Researcher: What surface of the target, inorganic pyrophosphatase, does this 77-residue minibinder cover?

Target: MAFENKIVEAFIEIPTGSQNKYEFDKERGIFKLDRVLYSPMFYPAEYGYLQNTLALDGDPLDILVITTNPPFPGCVIDTRVIGYLNMVDSGEEDAKLIGVPVEDPRFDEVRSIEDLPQHKLKEIAHFFERYKDLQGKRTEIGTWEGPEAAAKLIDECIARYNEQK

Starting binder: DLAAFLSMSPSEKRRVLRRAVKRFLRPARRLMMRLVKRINSGRSGFSDATKRILRRFLYRPYFRLRKFLFRLVDYFV

Modelled complex:
Amino acid sequence: MAFENKIVEAFIEIPTGSQNKYEFDKERGIFKLDRVLYSPMFYPAEYGYLQNTLALDGDPLDILVITTNPPFPGCVIDTRVIGYLNMVDSGEEDAKLIGVPVEDPRFDEVRSIEDLPQHKLKEIAHFFERYKDLQGKRTEIGTWEGPEAAAKLIDECIARYNEQK
Amino acid sequence: DLAAFLSMSPSEKRRVLRRAVKRFLRPARRLMMRLVKRINSGRSGFSDATKRILRRFLYRPYFRLRKFLFRLVDYFV
């Protein structure tokens, strides 16, 4: 049986190219500008999270989506997950999924992180490593993991969300 | 420093306090993770249903306390 990539709904908070760190306030149903990044750095992909998931840090599982054109904050993108980046932020484990839109044929051949331009992966890792430098914080970047590992991580975060309800 | 903290914007205060909550909870989170790993291991001998129940008993107190503390931060900021 061939592996089937996980398909998820990515809730996008921050569009590609934004220096604004938007955050959705679930209780008030509004977007807030948390801050403009202190560094002259810009999000390298669409950035958001998977609803109804729970990572060990207590937040929903984060996701990056590589798109043709950036959507608006709050847009949901049906996303094929192709891997994730391991990292440690302020002493806490942090994982960032990466995926591509299911409904954009430009990405039909992208099924794993090896199918993306490798410099794009370097740019993404570099962004998360350095974007807090002028806040006096450093993030430790780990490895990129493939789509099978990402699917297992997603299942764990869904299960954890449901088990702690 | 209290004076410096009181002069911060609401967003800065929230970030500082949320970081403090995470650091306060770190020992409890690490213990929870270690126990969950033991429950999940093949050496435990527990059924899948038993593992889910035990994991729930470990997850619920931790994440509910965490949620409560973050709500206190939001209420006072």
């Amino acid at each position: 049986m061939a592996f089937e990539n996980k398909i998820v709904e990515a809730f996008i908070e921050i569009p590609t190219g934004s220096q604004n760190k938007y955050e959705f306030d679930k209780e008030r149903g509004i977007f807030k500008l948390d801050r403009v990044l202190y560094s002259p750095m810009f999000y390298p992909a669409e950035y958001g999270y998977l609803q109804n998931t729970l990572a060990l840090d207590g937040d929903p599982l984060d996701i990056l989506v590589i798109t043709t054109n950036p959507p608006f904050p709050g847009c949901v993108i049906d996303t094929r997950v192709i891997g994730y980046l391991n990292m440690v932020d302020s002493g806490e484990e942090d994982a960032k999924l990466i995926g591509v839109p299911v409904e954009d044929p430009r990405f039909d051949e992208v099924r794993s992180i090896e199918d993306l331009p490798q410099h794009k992966l370097k740019e993404i890792a570099h962004f998360f490593e350095r974007y807090k430098d002028l806040q006096g914080k450093r993030t430790e970047i780990g490895t990129w993991e493939g789509p099978e590992a990402a699917a297992k991580l997603i299942d764990e975060c869904i299960a954890r969300y449901n088990e702690q309800k | 420093d209290l004076a410096a903290f009181l002069s911060m914007s609401p967003s800065e205060k929230r970030r500082v306090l949320r970081r403090a909550v995470k650091r306060f909870l770190r020992p409890a989170r690490r213990l929870m993770m270690r126990l969950v790993k033991r429950i999940n291991s093949g050496r435990s001998g527990f059924s899948d249903a038993t593992k889910r129940i035990l994991r729930r008993f470990l997850y619920r107190p931790y994440f509910r306390l965490r949620k409560f503390l973050f709500r206190l931060v939001d209420y006072f900021v």

Modeller: Its second and third helices cover the target's Leu54–Asp59 loop, the helix bearing Arg160, Glu163 and Gln164, and charged strand residues including Asp34, Arg35 and Glu92. All structures and outcomes here are predictions, with no affinity measurements behind them.

Researcher: With the start as our reference, how would Arg66→His change the interaction?

Modeller: Binder Arg66, in helix 3, hydrogen-bonds to the target backbone at Asp57 and Gly58 and salt-bridges Asp59. The mutation is predicted to strengthen binding, making this the reference. Histidine keeps the Asp57 bond and packing against Gly58 but loses the other links, while binder Arg29 gains contact with target Leu56. These contacts don't clearly explain the gain.

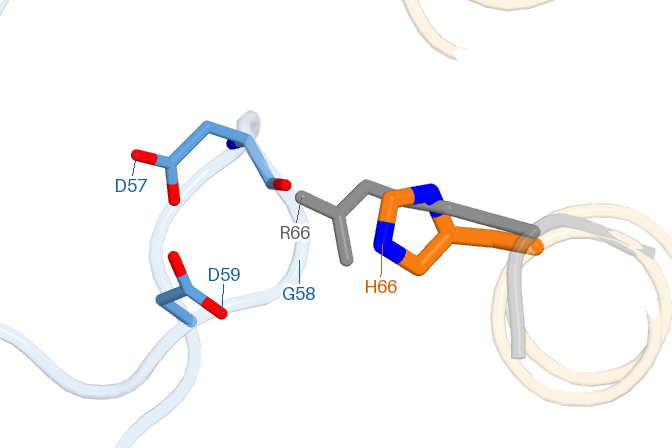
Arg66→His beside target Asp57, Gly58 and Asp59, with the old side chain gray, the new one orange and target residues blue. Dashes in these pictures mark polar contacts in a single prediction; only those that persist from model to model count as bonds in the text.

Researcher: What's the likely effect of Tyr59→Trp?

Modeller: Binder Tyr59, in helix 3, rests against target Arg160, Glu163 and Gln164. A loss in binding is predicted, so tyrosine stays. Tryptophan adds contact with target Leu56 and a hydrogen bond to Glu163, so extra contacts need not mean a better fit.

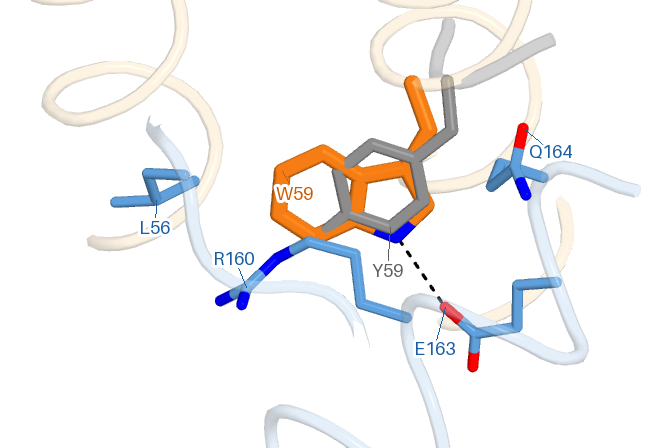
Tyr59→Trp with target Leu56, Arg160, Glu163 and Gln164.

Researcher: Explain briefly how Met33→Glu with Phe63→Tyr changes binding.

Modeller: Binder Met33 touches target Leu56, while binder Phe63 nestles among target Leu54, Leu56, Gly58, Arg160 and Gln164. The pair boosts predicted binding and joins the reference. Both keep their packing, and the tyrosine hydrogen-bonds to Leu56's backbone. Binder Lys67 gains a bond to target Gln164, and binder Arg26 loses one to target Ser90. The added hydroxyl may help, but neither mutation is isolated.

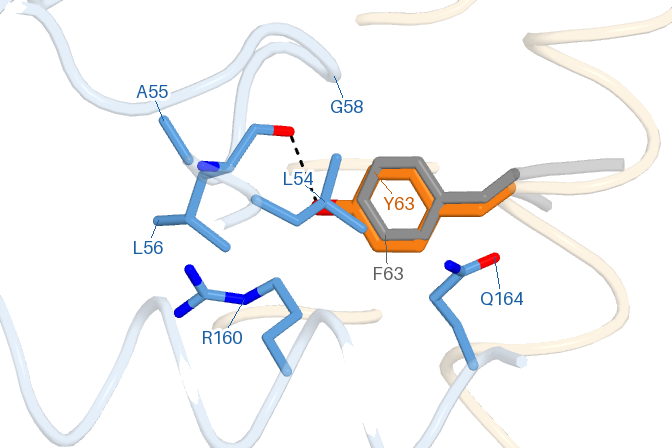
Phe63→Tyr among target Leu54, Leu56, Gly58, Arg160 and Gln164.

Researcher: How would Glu12→Ile with Lys22→Tyr change the interaction?

Modeller: In helix 2, Glu12 grazes target Tyr38, and Lys22 salt-bridges target Asp57 and Asp59. Modelled binding weakens greatly. Ile12 has no lasting contact, Tyr22 lies against target Asp57 and Glu92, and binder His66 loses its backbone bond. Removing a positive charge beside acidic residues may contribute.

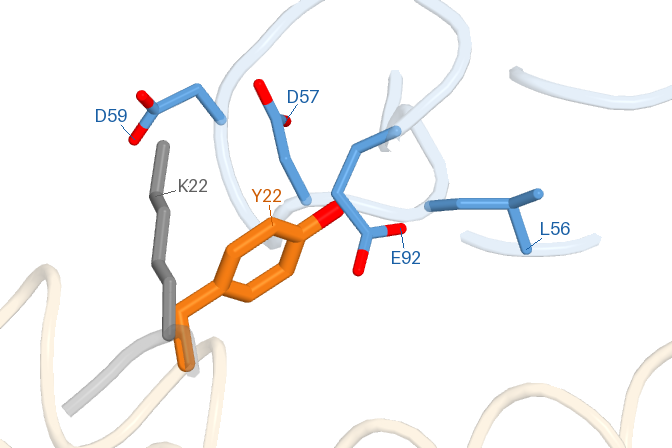
Lys22→Tyr near target Asp57, Asp59 and Glu92.

Researcher: What's the likely effect of Ser7→Arg, Arg15→Asp, Arg19→Asp and Ile53→Ala?

Modeller: Binder Ser7 and Ile53 make no stable target contact. In helix 2, Arg15 pairs with target Asp34 but sits near target Arg35, and Arg19 faces target Lys137. A gain is predicted, and all four carry forward. Both aspartates salt-bridge Lys137, Asp15 also pairs with Arg35, and binder Glu12 now hydrogen-bonds to target Tyr38. Turning repulsion into attraction is a plausible reason, though the four come together.

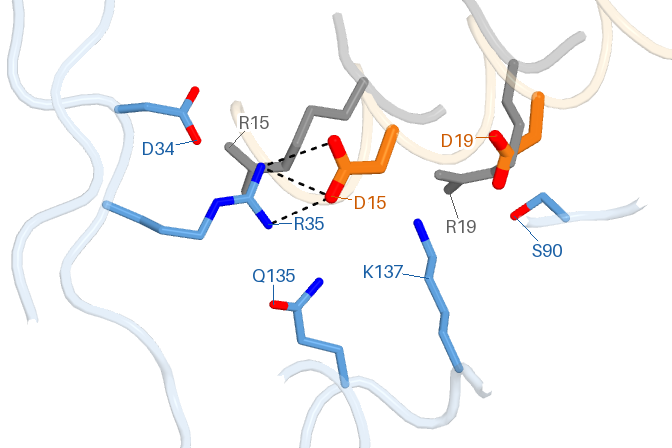
Arg15→Asp and Arg19→Asp with target Asp34, Arg35 and Lys137.

Researcher: How does Arg55→Glu change binding?

Modeller: Binder Arg55, in helix 3, leans on and salt-bridges target Glu163. The mutation severely erodes predicted binding, leaving no reliable placement for the binder. The likely cause is two negative charges facing each other.

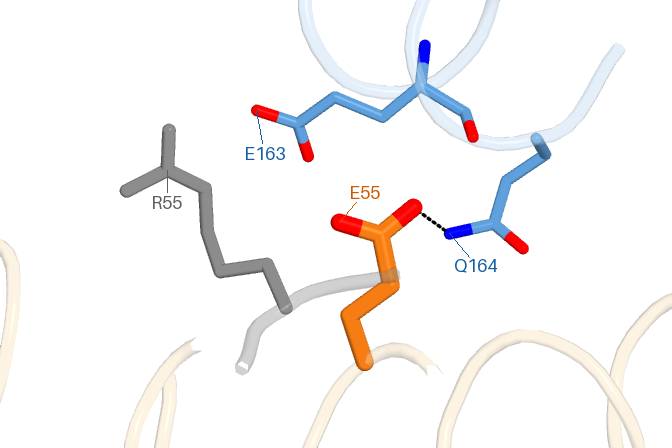
Arg55→Glu beside target Glu163 and Gln164.

Researcher: How would Arg14→Lys, Met32→Trp, Arg55→His and Arg56→Gly change the interaction?

Modeller: Arg14 sits near target Lys32, and Met32 brushes target Leu56. Arg55 pairs with target Glu163, whose backbone Arg56 hydrogen-bonds. Predicted binding is far weaker, with no trustworthy bound arrangement. Losing the hold on Glu163 could explain it, as could glycine loosening the helix.

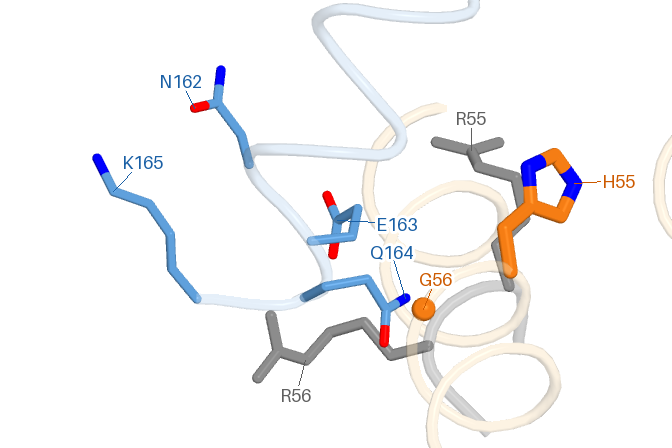
Arg55→His and Arg56→Gly near target Glu163, Gln164 and Lys165.

Researcher: What's the likely effect of Arg30→Glu, Glu33→Asp, Tyr59→Leu and His66→Tyr?

Modeller: Arg30 skims target Gly91 and Glu93, Glu33 touches target Leu56, Tyr59 lies on the target helix, and His66 holds target Asp57 and Gly58. A large loss is predicted. The binder's position becomes uncertain, so contacts can't single out a cause.

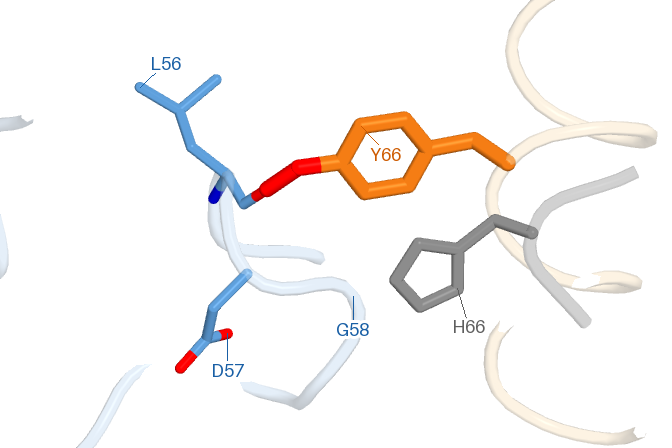
His66→Tyr beside target Leu56, Asp57 and Gly58.

Researcher: Explain how Ser11→Arg with Lys22→Tyr changes binding.

Modeller: Ser11 lightly touches target Asp34 and Arg35, and in this reference Lys22 rests against target Glu92. Computed binding erodes sharply, without a dependable pose. Both designs containing Tyr22 fare badly, which casts suspicion on it, but each carries a second mutation.

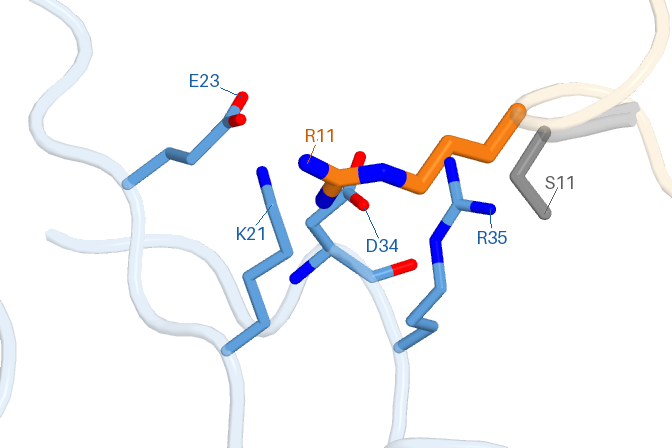
Ser11→Arg, laid onto the reference's pose, near target Asp34 and Arg35.

Researcher: How would Arg29→Lys, Glu33→Lys, Arg55→Lys and Arg71→His change the interaction?

Modeller: Arg29 and Arg55 salt-bridge target Glu92 and Glu163 respectively, Glu33 touches target Leu56, and Arg71 grazes target Glu27. Binding is expected to weaken greatly. Yet both bridges survive, and Lys33 adds one to target Glu93. His71 has no lasting contact and binder Arg56 stops packing against Glu163, but that hardly explains so large a drop.

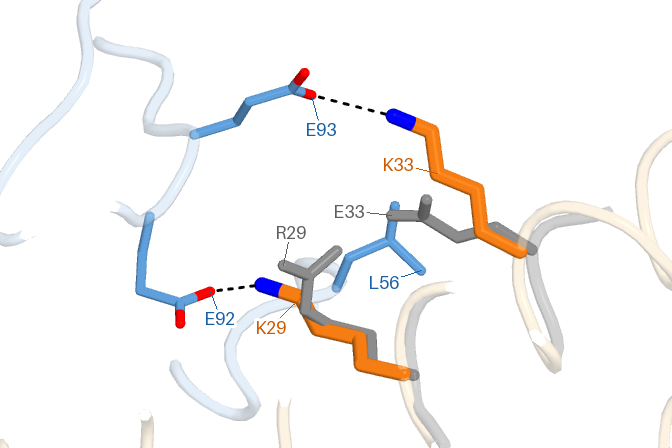
Arg29→Lys and Glu33→Lys with target Leu56, Glu92 and Glu93.

Researcher: What's the likely effect of Asp15→Arg, Asp19→Arg, Tyr63→Phe and His66→Arg?

Modeller: The aspartates engage the target's Arg35 and Lys137 patch, while Tyr63 and His66 bond to its loop backbone. Restoring these starting residues brings a large predicted loss. Arg15 and Arg66 regain their salt bridges, but like charges meet again, and the hydrogen bonds to target Leu56 and Tyr38 disappear. Those costs probably outweigh the recovered bridges.

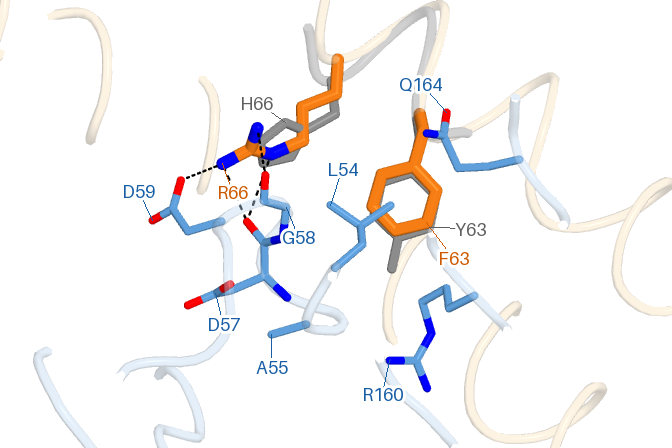
Tyr63→Phe and His66→Arg with target Leu54, Asp57, Gly58, Asp59, Arg160 and Gln164.

Researcher: How does Glu33→Met with Leu35→Gly change binding?

Modeller: In helix 2, Glu33 touches target Leu56, while Leu35 has no regular target partner. Predicted binding stays about the same, and the reference stands. Met33 touches Leu56 too, and Gly35 stays out of contact. This suggests Tyr63 mattered more than Glu33 when they arrived together.

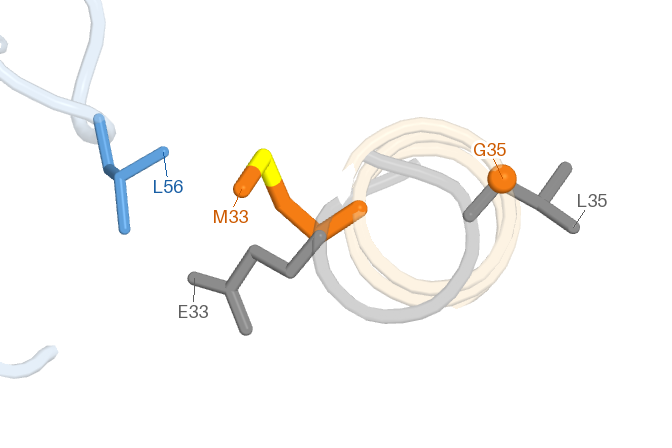
Glu33→Met and Leu35→Gly with target Leu56.

Researcher: How would Glu33→Asp alone change the interaction?

Modeller: It shortens the side chain lying against target Leu56. Predicted binding hardly changes, so Glu33 stays. Aspartate keeps the contact, suggesting a tolerant position. By itself, it is unlikely to explain the loss in the earlier design containing it.

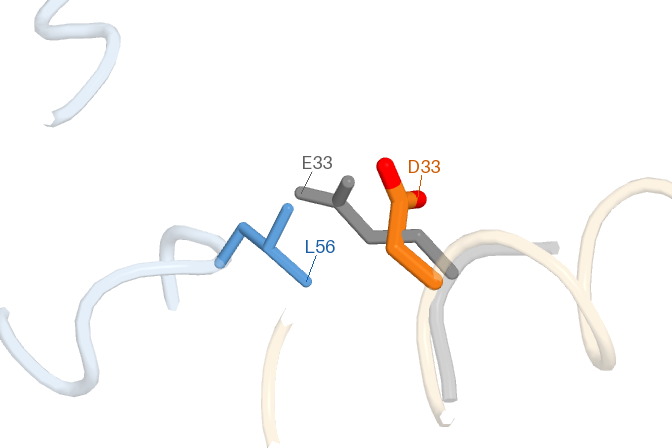
Glu33→Asp beside target Leu56.

Researcher: What's the likely effect of Arg29→Met, Leu31→Ala, Arg52→Val and Arg56→Lys?

Modeller: Arg29 salt-bridges target Glu92, and Leu31 has no stable target contact. Arg52 brushes target Glu163, while Arg56 packs against it and bonds to its backbone. A gain is predicted, and this becomes the reference. Met29 trades the bridge for packing against target Leu56, Val52 and Lys56 lie against Glu163, and binder Arg60 takes up a bond to Glu163's backbone. Ala31 stays out of contact. Added nonpolar packing may be responsible, though no mutation is isolated.

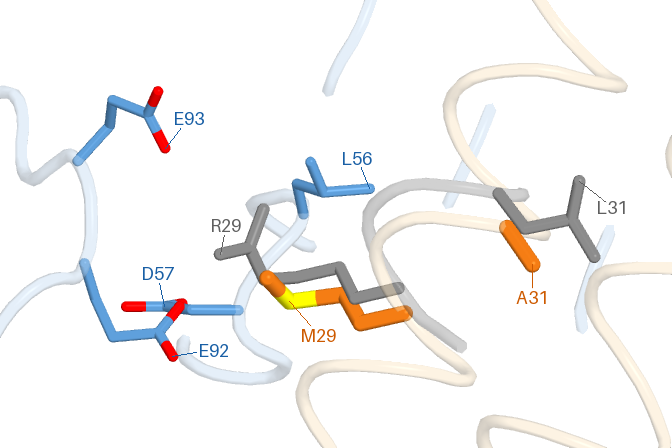
Arg29→Met and Leu31→Ala with target Leu56, Asp57, Glu92 and Glu93.

Researcher: Explain how Ser9→Val, Glu12→Ser, Arg60→Lys and Tyr63→Phe change binding.

Modeller: Ser9, in a loop, skims target Tyr38, which Glu12 hydrogen-bonds. Arg60 bonds to the target backbone at Glu163 and Lys165, and Tyr63 does so at Leu56. The set badly erodes modelled binding, and no convincing pose emerges. Stripping several hydrogen-bonding groups at once may be the cause.

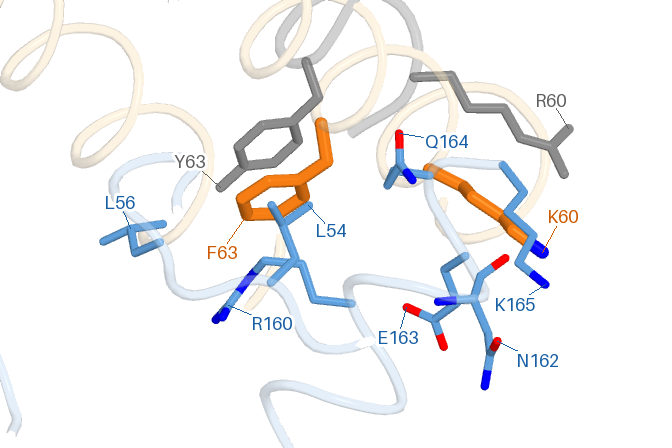
Arg60→Lys and Tyr63→Phe, laid onto the reference's pose, near target Leu56, Glu163, Gln164 and Lys165.

Researcher: How would Val52→Ala, Tyr59→Ile, Tyr63→Phe and Arg71→Phe change the interaction?

Modeller: Val52 touches target Glu163, both tyrosines lie against target Arg160 and Gln164, and Arg71 grazes target Glu27. Binding is predicted to weaken greatly, with the new contacts uncertain. Smaller side chains at 52 and 59 and the missing hydroxyl at 63 could all contribute.

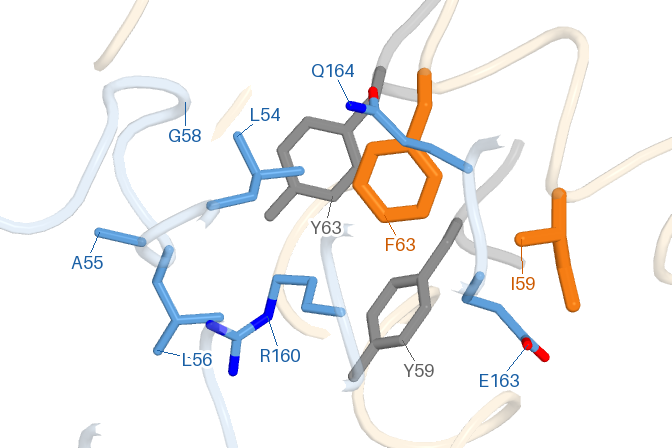
Tyr59→Ile and Tyr63→Phe among target Leu54, Leu56, Arg160, Glu163 and Gln164.

Researcher: Which design is best overall?

Modeller: The one carrying Ser7→Arg, Arg15→Asp, Arg19→Asp, Arg29→Met, Leu31→Ala, Met33→Glu, Arg52→Val, Ile53→Ala, Arg56→Lys, Phe63→Tyr and Arg66→His. It is predicted to bind far better than the start, with a confidently modelled interface.

Its sequence: DLAAFLRMSPSEKRDVLRDAVKRFLRPAMRAMERLVKRINSGRSGFSDATKVALRKFLYRPYYRLHKFLFRLVDYFV

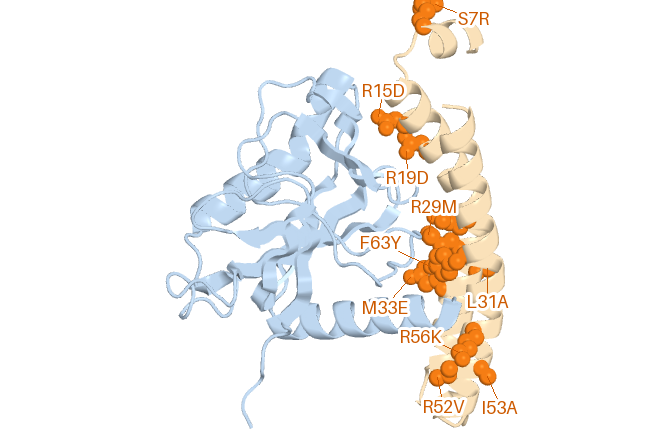
The final complex, with the target pale blue, the binder pale orange and side chains that differ from the start as orange spheres.

Researcher: What does this target want from a binder?

Modeller: On binder helix 3, the predictions favor tyrosines at 59 and 63 against the target helix, with Tyr63 also bonding to target Leu56's backbone, and histidine at 66 against target Gly58. Arginines at 55 and 60 hold target Glu163 by its side chain and backbone respectively.

On helix 2, they favor acidic residues at 15 and 19 facing target Arg35 and Lys137, with Glu12 reaching target Tyr38. Nonpolar residues at binder positions 29 and 52 are favored as part of a group, while 33 accepts glutamate, aspartate or methionine.

The clearest things to avoid are glutamate at 55 and tryptophan at 59. Tyrosine at 22, arginines at 15 and 19, and phenylalanine at 63 also look unfavorable, though that evidence comes only from combined mutations.